The binder covers a mixed surface on the target, the bacterial enzyme 3-methyl-2-oxobutanoate hydroxymethyltransferase, which works in the pathway to pantothenate (vitamin B5). Part of this surface is greasy, built from proline, leucine, phenylalanine and methionine side chains, and part is polar, with several arginines and lysines and a few acidic residues among exposed loop backbone. The structures are models and the binding outcomes are computed from the predicted interfaces; nothing here has been measured.

Target sequence: MAEFKIPALKKQKQRGVPIAAITAYDLFTAQLAEEAGVDFILVGDSLGNVVQGQPTTLPVTLEEIIYHTRIVMRSVRDTLVIADMPFGSFKVTADETVKNALRVFKETGCGGVKMEGADETNLQAITRLQRLGVPAMGHLGLLPQMVHTAGGYRTQGRSEKSRQRLLAEAKALQEAGVFLLILECVEAETARLITRELKIPTVGIGSGPHVDGQILVIHDALGMLRGSYPSFARTFAHLREDGVAGLKMYVDAVREREYPADAEYVRSSAKETASGTLIPPGMDENAD

Starting binder sequence: SSEENLEELEAIIKELVRLLREFFVAQGNQKINELSDEEIEAQVKQVQENEFGEGILEDPTDDALDEMMTYDFFAKVVAAVLDFLNQ

Predicted structure:
Amino acid sequence: MAEFKIPALKKQKQRGVPIAAITAYDLFTAQLAEEAGVDFILVGDSLGNVVQGQPTTLPVTLEEIIYHTRIVMRSVRDTLVIADMPFGSFKVTADETVKNALRVFKETGCGGVKMEGADETNLQAITRLQRLGVPAMGHLGLLPQMVHTAGGYRTQGRSEKSRQRLLAEAKALQEAGVFLLILECVEAETARLITRELKIPTVGIGSGPHVDGQILVIHDALGMLRGSYPSFARTFAHLREDGVAGLKMYVDAVREREYPADAEYVRSSAKETASGTLIPPGMDENAD
Amino acid sequence: SSEENLEELEAIIKELVRLLREFFVAQGNQKINELSDEEIEAQVKQVQENEFGEGILEDPTDDALDEMMTYDFFAKVVAAVLDFLNQ
């Protein structure tokens, strides 16, 4: 799968066909993503927020990424799946990073791994993973927990100095062998420059329209959670509202004794079970 | 403005301290609870000065503030705190 899907992403860039990516974490979200025709799924460390209800993504463990990636892999047939390396499972040493990434790749059968940053440890690990045949996705940009901490919305690469730093980092990641670069909260003209300079595709979140594709957290895109969404995340559906309304209808039907209707359960004078096993008639069947 | 940048720096430091506690607790390292916020903050500030130069805490630049909010910078602070905890 990855051997064909990954080269196809580079061709999408060459043809000017925008890449559409989404996160997924379980059977339901993975099947929705595949049926919608996304180009790849990320099993993101964002599961810490949107699945586990934690205030940050930092507590997400390698074991949890493996757990969710296995589920997503069972749930799709033809969609590329990338596993996020959670914070702390990389950047310590290149050896540990490679070991952890190999574990994820081997235990899940995913198409590759994503890791953040372009420091020397990360570049060394990516180069080694490339030699081992483990595809790597790069990631540059803002730590999401910081988006609103500093008195307003911030992006990376606003100044000429930071723009040139991000461009150099992006080029280093491409040279190390990443097949795609995620740009998170990168200033839009800086993201455009990076996209023009790279041969590999760029996929943005909060980084403007001039990248090769877009990624969102599926819970944000489908309106699944309570509260406000990031300013850059449009909602394309209202699943939370529709879900609550549907469950209210169910609750009302149960309380009014309208559910289950006669066709929605099994009754038997011979006392058949739901499994189809007949209970021998040893009693007066008219006695209740 | 310079006043806005100092307020932003203080907010960044406060959030980094919070994230560091949450990270180490989640990783099973309860020794982080033996440190005060002030002790963790001191490690953050040391890394900030090492990375961006003396005087950065008195006159933070837009570039430095942007870099302090990255995964790469957080990883450096995690490493510094871990080293401190293992003394």

The binder is an 87-residue minibinder that uses three helices at the interface. Its helix 1 runs past the target's Met146 and Thr149 and on to Leu58 and Pro59. Helix 4 faces the target's Arg154, Gln156 and Arg165. Helix 5 sits by the target's Phe87, Lys91, Glu116 and Leu143. The starting design is the first current lead.

## Variant 1: positions 8 and 22

The substitutions are glutamate 8 to aspartate and glutamate 22 to phenylalanine, both on binder helix 1. No real change in binding is predicted, and the current lead stays.

Glu8 touches the target's Ala150 and forms a salt bridge with its Arg154; Asp8 does both as well. Glu22 only grazes the target's Pro55 and Thr56, while Phe22 rests properly against them. Elsewhere, binder Ala75 loses its contact with the target's Lys91. The added aromatic contact probably counts for little at the edge of the interface.

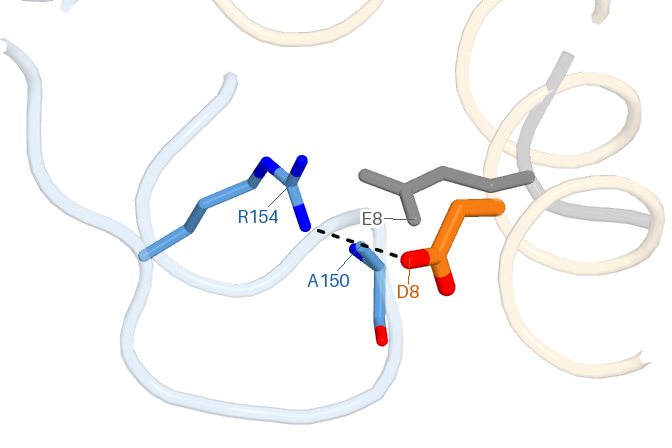
Close-up of glutamate 8 to aspartate, with the old side chain in gray, the new one in orange, and the target's Ala150 and Arg154 in blue. Only one of the repeated predictions is pictured each time, with dashes for its possible hydrogen bonds; only those that persist from model to model count as bonds in the text.

## Variant 2: positions 12 and 15

Here isoleucine 12 becomes alanine and glutamate 15 becomes aspartate, on the stretch of binder helix 1 that passes the target's Met146. The predicted effect is neutral, so neither substitution is carried forward.

Ile12 has only marginal contact with the target's Met146 and Thr149, and Ala12 is no different. Asp15 keeps Glu15's contacts with the same two residues and adds a hydrogen bond to Thr149. Binder Asp62 gains a salt bridge with the target's Arg154, but binder Glu67 no longer lies against Arg165. These gains and losses may simply offset each other.

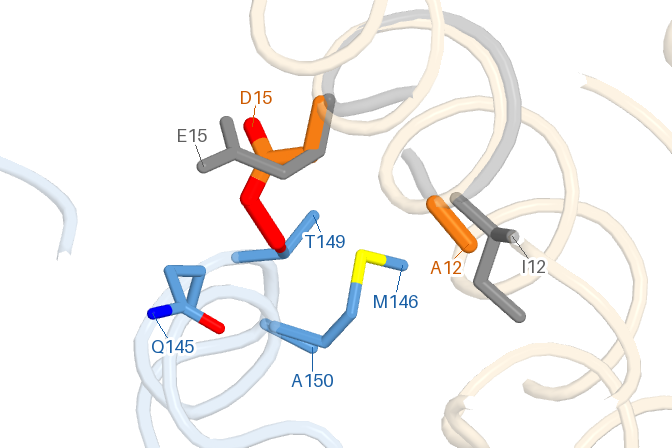
Close-up of glutamate 15 to aspartate and isoleucine 12 to alanine, with the target's Gln145, Met146, Thr149 and Ala150.

## Variant 3: positions 70 and 72

This variant combines threonine 70 to leucine, in the loop before binder helix 5, with aspartate 72 to arginine, near the start of that helix. It is expected to be a much weaker binder, and the current lead is kept.

In the lead, Asp72 forms a salt bridge with the target's Lys91, although the target's Glu116, Asp119 and Glu169 place like charge nearby. Thr70 makes only slight contact. The variant has no reliably predicted bound arrangement, so its new contacts cannot be read. A likely factor is that Arg72 puts positive charge where Lys91 had a negative partner, but the two substitutions are not separated.

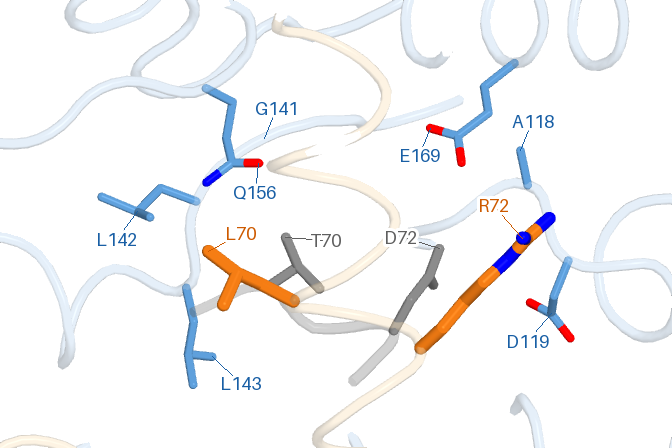
Close-up of aspartate 72 to arginine and threonine 70 to leucine, laid onto the earlier design's pose, with the target's Ala118, Asp119, Gly141, Leu142, Leu143, Gln156 and Glu169.

## Variant 4: positions 12 and 15

Isoleucine 12 changes to leucine and glutamate 15 to glutamine, again beside the target's Met146. The variant is predicted to bind about as well as the current lead, which remains in place.

Leu12 makes firmer contact with Met146 than Ile12 does. Gln15 still touches Met146 and its side chain hydrogen-bonds to the backbone of the target's Gln145, but the contact with Thr149 goes. Binder Glu8 and Ala75 also lose their contacts with Ala150 and Lys91. The local gains are probably balanced by these losses.

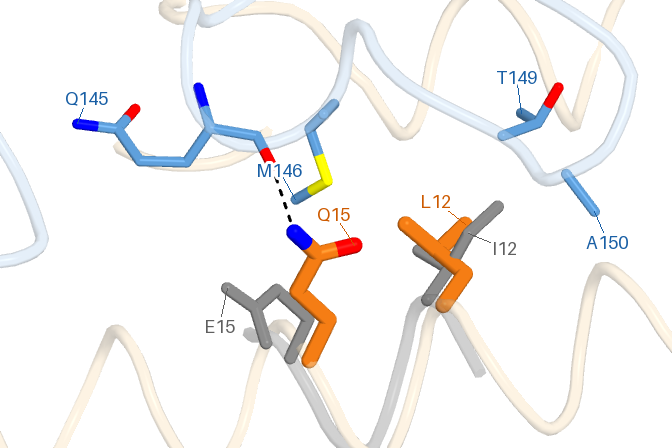
Close-up of glutamate 15 to glutamine and isoleucine 12 to leucine, with the target's Gln145, Met146, Thr149 and Ala150.

## Variant 5: positions 19 and 27

Leucine 19 to alanine and glutamine 27 to glutamate both fall on binder helix 1. Little or no change is predicted, and the lead is unchanged.

Leu19 lies against the target's Thr56, Leu58 and Gln145; the smaller Ala19 keeps only faint contact with the last two. Gln27 has slight contact to begin with, and Glu27 has none that lasts. On binder helix 4, Asp66 gives up its salt bridge with the target's Arg154 and hydrogen-bonds through its side chain to the backbone of Gly157. The contacts do not clearly explain why so much lost surface costs so little.

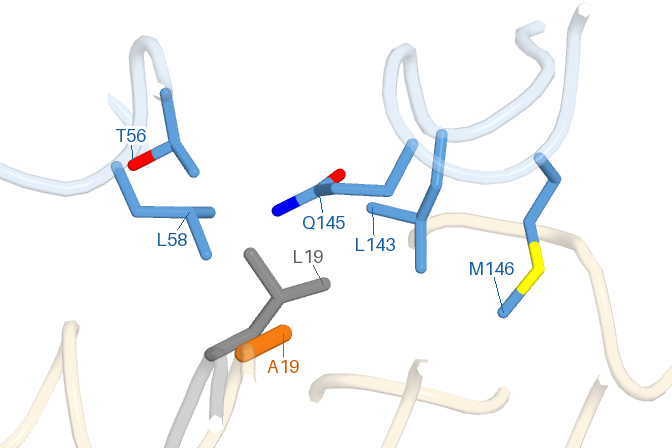
Close-up of leucine 19 to alanine, with the target's Thr56, Leu58, Leu143, Gln145 and Met146.

## Variant 6: positions 23 and 66

The pair is phenylalanine 23 to tyrosine, on binder helix 1, and aspartate 66 to glutamate, on binder helix 4. The predicted effect is positive and large, and both substitutions enter the current lead.

Tyr23 keeps Phe23's contacts with the target's Leu58 and Phe87 but loses Gly88. Far more changes at position 66. Asp66 has a salt bridge with the target's Arg154 and a hydrogen bond from its own backbone to Gln156. Glu66 keeps that backbone bond and exchanges the salt bridge for one with Arg165. Its side chain also hydrogen-bonds to Ser162 and to the backbone of Gly157 and Arg158. The longer acidic side chain probably reaches this pocket better, though the share due to Tyr23 is unknown.

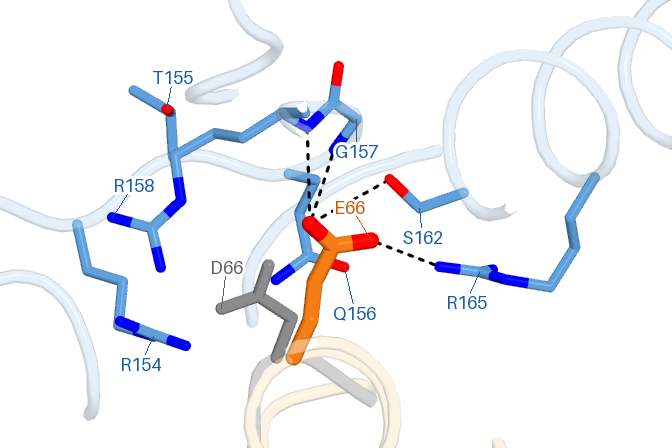
Close-up of aspartate 66 to glutamate, with the target's Arg154, Thr155, Gln156, Gly157, Arg158, Ser162 and Arg165.

## Variant 7: positions 11 and 26

Two alanines on binder helix 1 are enlarged: alanine 11 to leucine and alanine 26 to lysine. The variant is expected to be a weaker binder, and the current lead stays.

Leu11 touches the target's Ala150, as Ala11 does, and Lys26 touches Pro59, as Ala26 does. With the same partners before and after, the contacts do not explain the loss, nor do they show which substitution matters more.

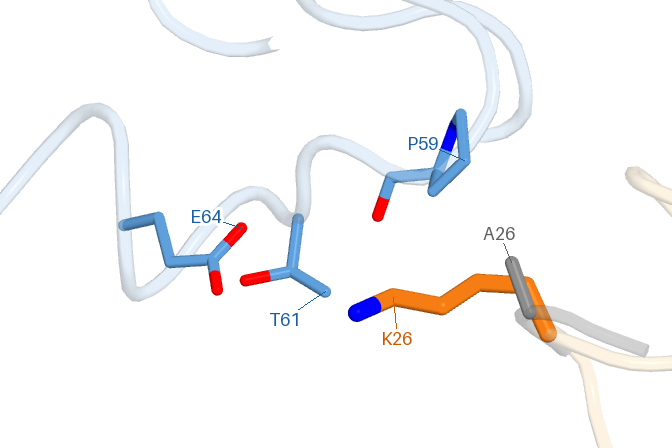
Close-up of alanine 26 to lysine, with the target's Pro59, Thr61 and Glu64.

## Variant 8: positions 24 and 69

Phenylalanine 24 to leucine, on binder helix 1, is paired with methionine 69 to glutamine, at the end of binder helix 4. The prediction is a tie with the current lead, so nothing is carried forward.

Neither Phe24 nor Leu24 has a lasting contact with the target. Met69 touches the target's Leu142, Met146 and Arg154 and shares a backbone-to-backbone hydrogen bond with Leu143. Gln69 keeps that bond and the first two contacts, and its side chain hydrogen-bonds to the backbone of Arg154. Glutamine's polar group may make up for the greasy contact that methionine gives.

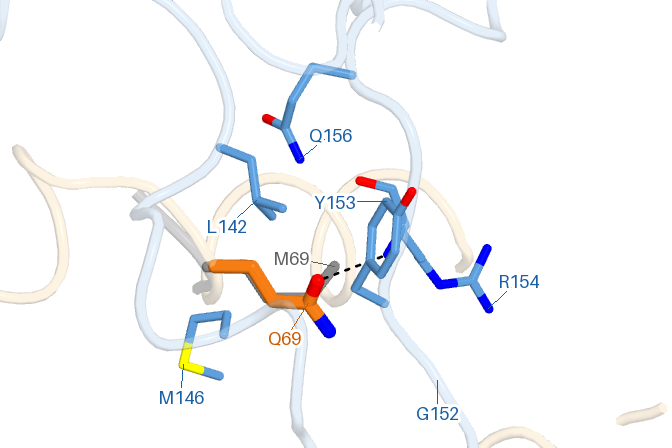
Close-up of methionine 69 to glutamine, with the target's Leu142, Met146, Gly152, Tyr153, Arg154 and Gln156.

## Variant 9: positions 67 and 71

Glutamate 67 to glutamine, on binder helix 4, comes with tyrosine 71 to phenylalanine, at the start of binder helix 5. This is expected to be a stronger binder, and both substitutions join the current lead.

Glu67 lies against the target's Arg165 and forms a salt bridge with it; Gln67 keeps only the contact. Binder Asp63 now pairs with Arg165 instead, giving up a hydrogen bond to Ser159. Phe71 still touches the target's Glu116 and Leu143 but loses Phe87 and Pro144. One plausible reading is that the charge at position 67 is dispensable, since binder Asp63 and Glu66 both meet Arg165. The benefit cannot be assigned to either substitution alone.

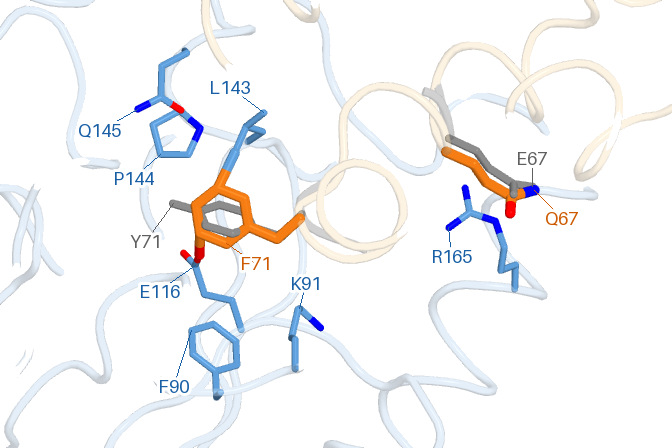
Close-up of tyrosine 71 to phenylalanine and glutamate 67 to glutamine, with the target's Phe90, Lys91, Glu116, Leu143, Pro144, Gln145 and Arg165.

## Variant 10: positions 22 and 72

Glutamate 22 to glutamine and aspartate 72 to glutamate sit on binder helices 1 and 5. The predicted effect is negative, and the lead does not change.

Glu22 hydrogen-bonds to the target's Thr56, whereas Gln22 only rests against Pro55 and Thr56. Asp72 has a salt bridge with the target's Lys91 and a side-chain hydrogen bond to the backbone of Ala118. Glu72 keeps the bond to Ala118 and adds one to the backbone of Asp119, but the salt bridge is gone. Losing that charge pair while staying close to the acidic Asp119 and Glu169 may account for the drop.

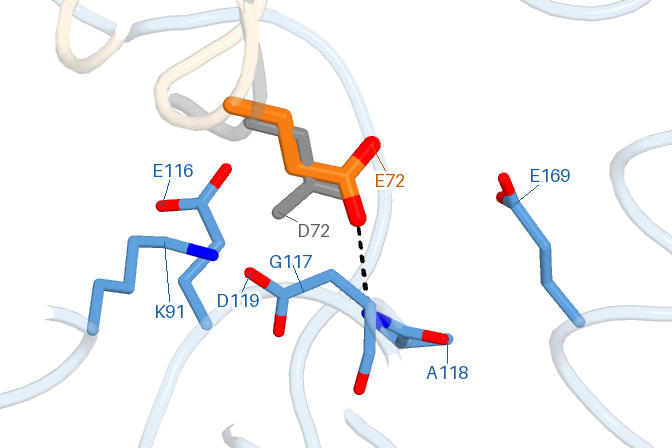
Close-up of aspartate 72 to glutamate, with the target's Lys91, Glu116, Gly117, Ala118, Asp119 and Glu169.

## Variant 11: positions 15 and 71

Glutamate 15 changes to valine on binder helix 1, and phenylalanine 71 goes back to tyrosine on binder helix 5. The variant is expected to be a stronger binder than the current lead and replaces it.

Val15 touches the target's Met146, as Glu15 does, and binder Ile12 now joins it there. Tyr71 keeps Phe71's contacts with Glu116 and Leu143, regains Phe87 and Pro144, and hydrogen-bonds to the target's Asp45 and Thr57. Valine probably suits the greasy Met146 better than a charged side chain does, while tyrosine adds polar bonds; their shares are not separated.

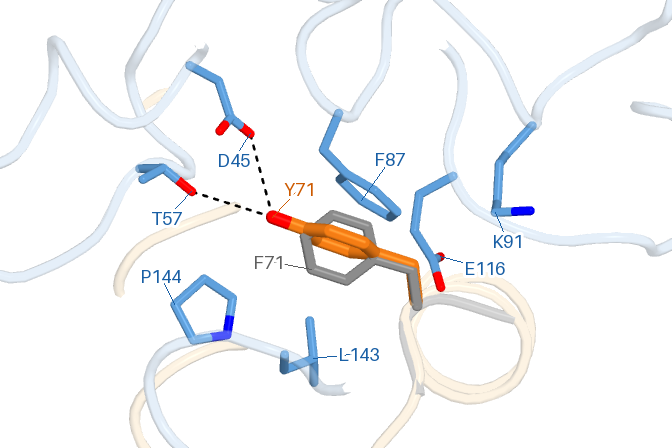
Close-up of phenylalanine 71 to tyrosine, with the target's Asp45, Thr57, Phe87, Lys91, Glu116, Leu143 and Pro144.

## Variant 12: positions 15 and 69

Valine 15 returns to glutamate, and methionine 69 becomes glutamine. The predicted effect is strongly negative, and the current lead is retained.

Glu15 touches the target's Met146 and Thr149, but binder Leu16 loses Met146. Gln69 gains Leu142 and a side-chain hydrogen bond to the backbone of Arg154, in place of Met69's contact with the Arg154 side chain. Tyr71 loses its bond to Thr57. Charge returning beside Met146 may contribute, but the pair cannot be split.

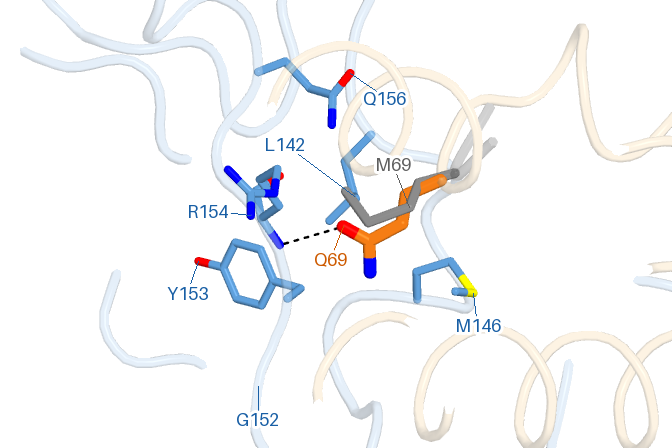
Close-up of methionine 69 to glutamine, with the target's Leu142, Met146, Gly152, Tyr153, Arg154 and Gln156.

## Variant 13: positions 16 and 71

Leucine 16 to asparagine, on binder helix 1, is combined with tyrosine 71 to phenylalanine. A much weaker binder is expected, and the lead holds.

Leu16 rests against the target's Met146, and the smaller, polar Asn16 scarcely meets it. Phe71 keeps Phe87, Glu116 and Leu143 but loses Pro144 and the hydrogen bonds to Asp45 and Thr57. Lost greasy contact and lost polar bonds could both matter.

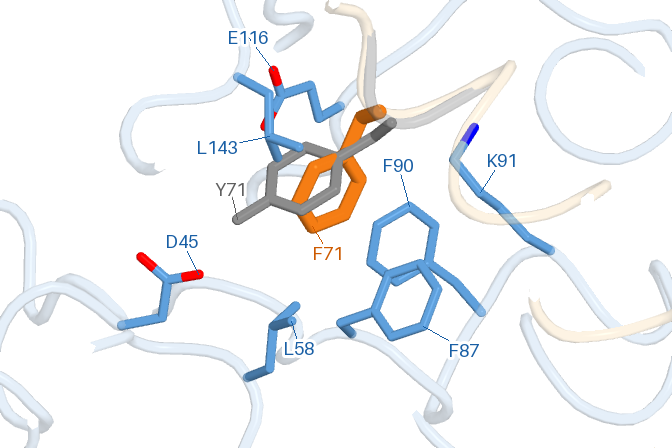
Close-up of tyrosine 71 to phenylalanine, with the target's Asp45, Leu58, Phe87, Phe90, Lys91, Glu116 and Leu143.

## Variant 14: positions 67 and 69

Glutamine 67 reverts to glutamate, alongside methionine 69 to glutamine, both on binder helix 4. The variant is expected to be a weaker binder, and the current lead stands.

Glu67 regains a salt bridge with the target's Arg165, but binder Asp63 loses its own. Gln69 again swaps contact with the Arg154 side chain for a hydrogen bond to that residue's backbone. The new charge pair probably just replaces an existing one.

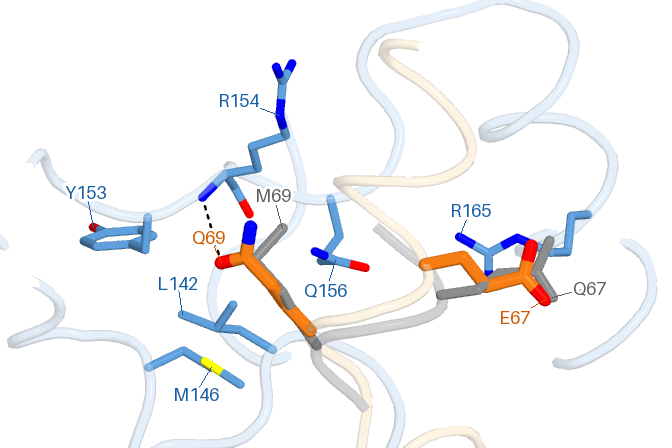
Close-up of methionine 69 to glutamine and glutamine 67 to glutamate, with the target's Leu142, Met146, Tyr153, Arg154, Gln156 and Arg165.

## Final design

The overall best is the lead set by Variant 11. It differs from the starting design by glutamate 15 to valine, phenylalanine 23 to tyrosine, aspartate 66 to glutamate and glutamate 67 to glutamine, and is predicted to bind far more strongly.

Final binder sequence: SSEENLEELEAIIKVLVRLLREYFVAQGNQKINELSDEEIEAQVKQVQENEFGEGILEDPTDDALEQMMTYDFFAKVVAAVLDFLNQ

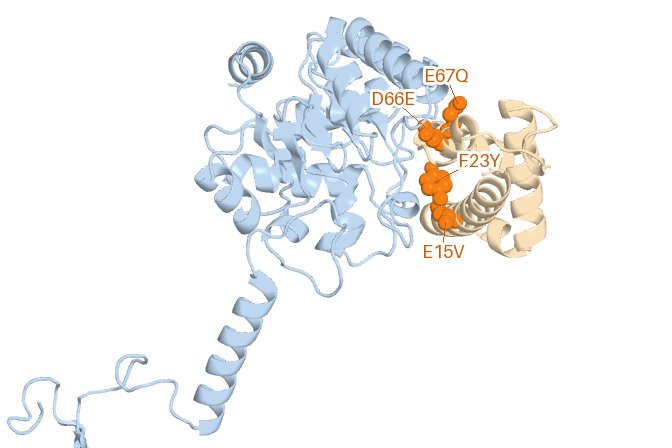
The whole final complex, with the target in pale blue, the binder in pale orange, and the side chains that differ from the start as orange spheres.

## What this target wants from a binder

The predictions favor a greasy face on binder helix 1. Around the target's Met146, positions 12, 15 and 16 suit aliphatic side chains. Valine is in the best design at 15, where aspartate and glutamine are merely neutral, and asparagine at 16 appears in a much weaker variant. Further along, Leu19 and Tyr23 cover the target's Leu58, though alanine at 19 is tolerated. Position 26 is best left small, since lysine there belongs to a weaker pair.

On binder helix 4, an acidic side chain long enough to reach the target's Ser162, Arg165 and nearby loop backbone looks most valuable: glutamate at 66. With Asp63 also meeting Arg165, position 67 seems to do well with neutral glutamine. Methionine is the safer choice at 69, because glutamine is neutral in one pair and part of two weaker ones.

On binder helix 5, aspartate at 72 fits the target's Lys91; both the arginine and glutamate variants are predicted to be worse, each alongside a second substitution. Tyrosine at 71 can join greasy contacts to hydrogen bonds with Asp45 and Thr57, but phenylalanine also appears in one improved pair, so that preference is less certain. The main things to avoid are positive charge near Lys91 and polar or charged side chains against Met146.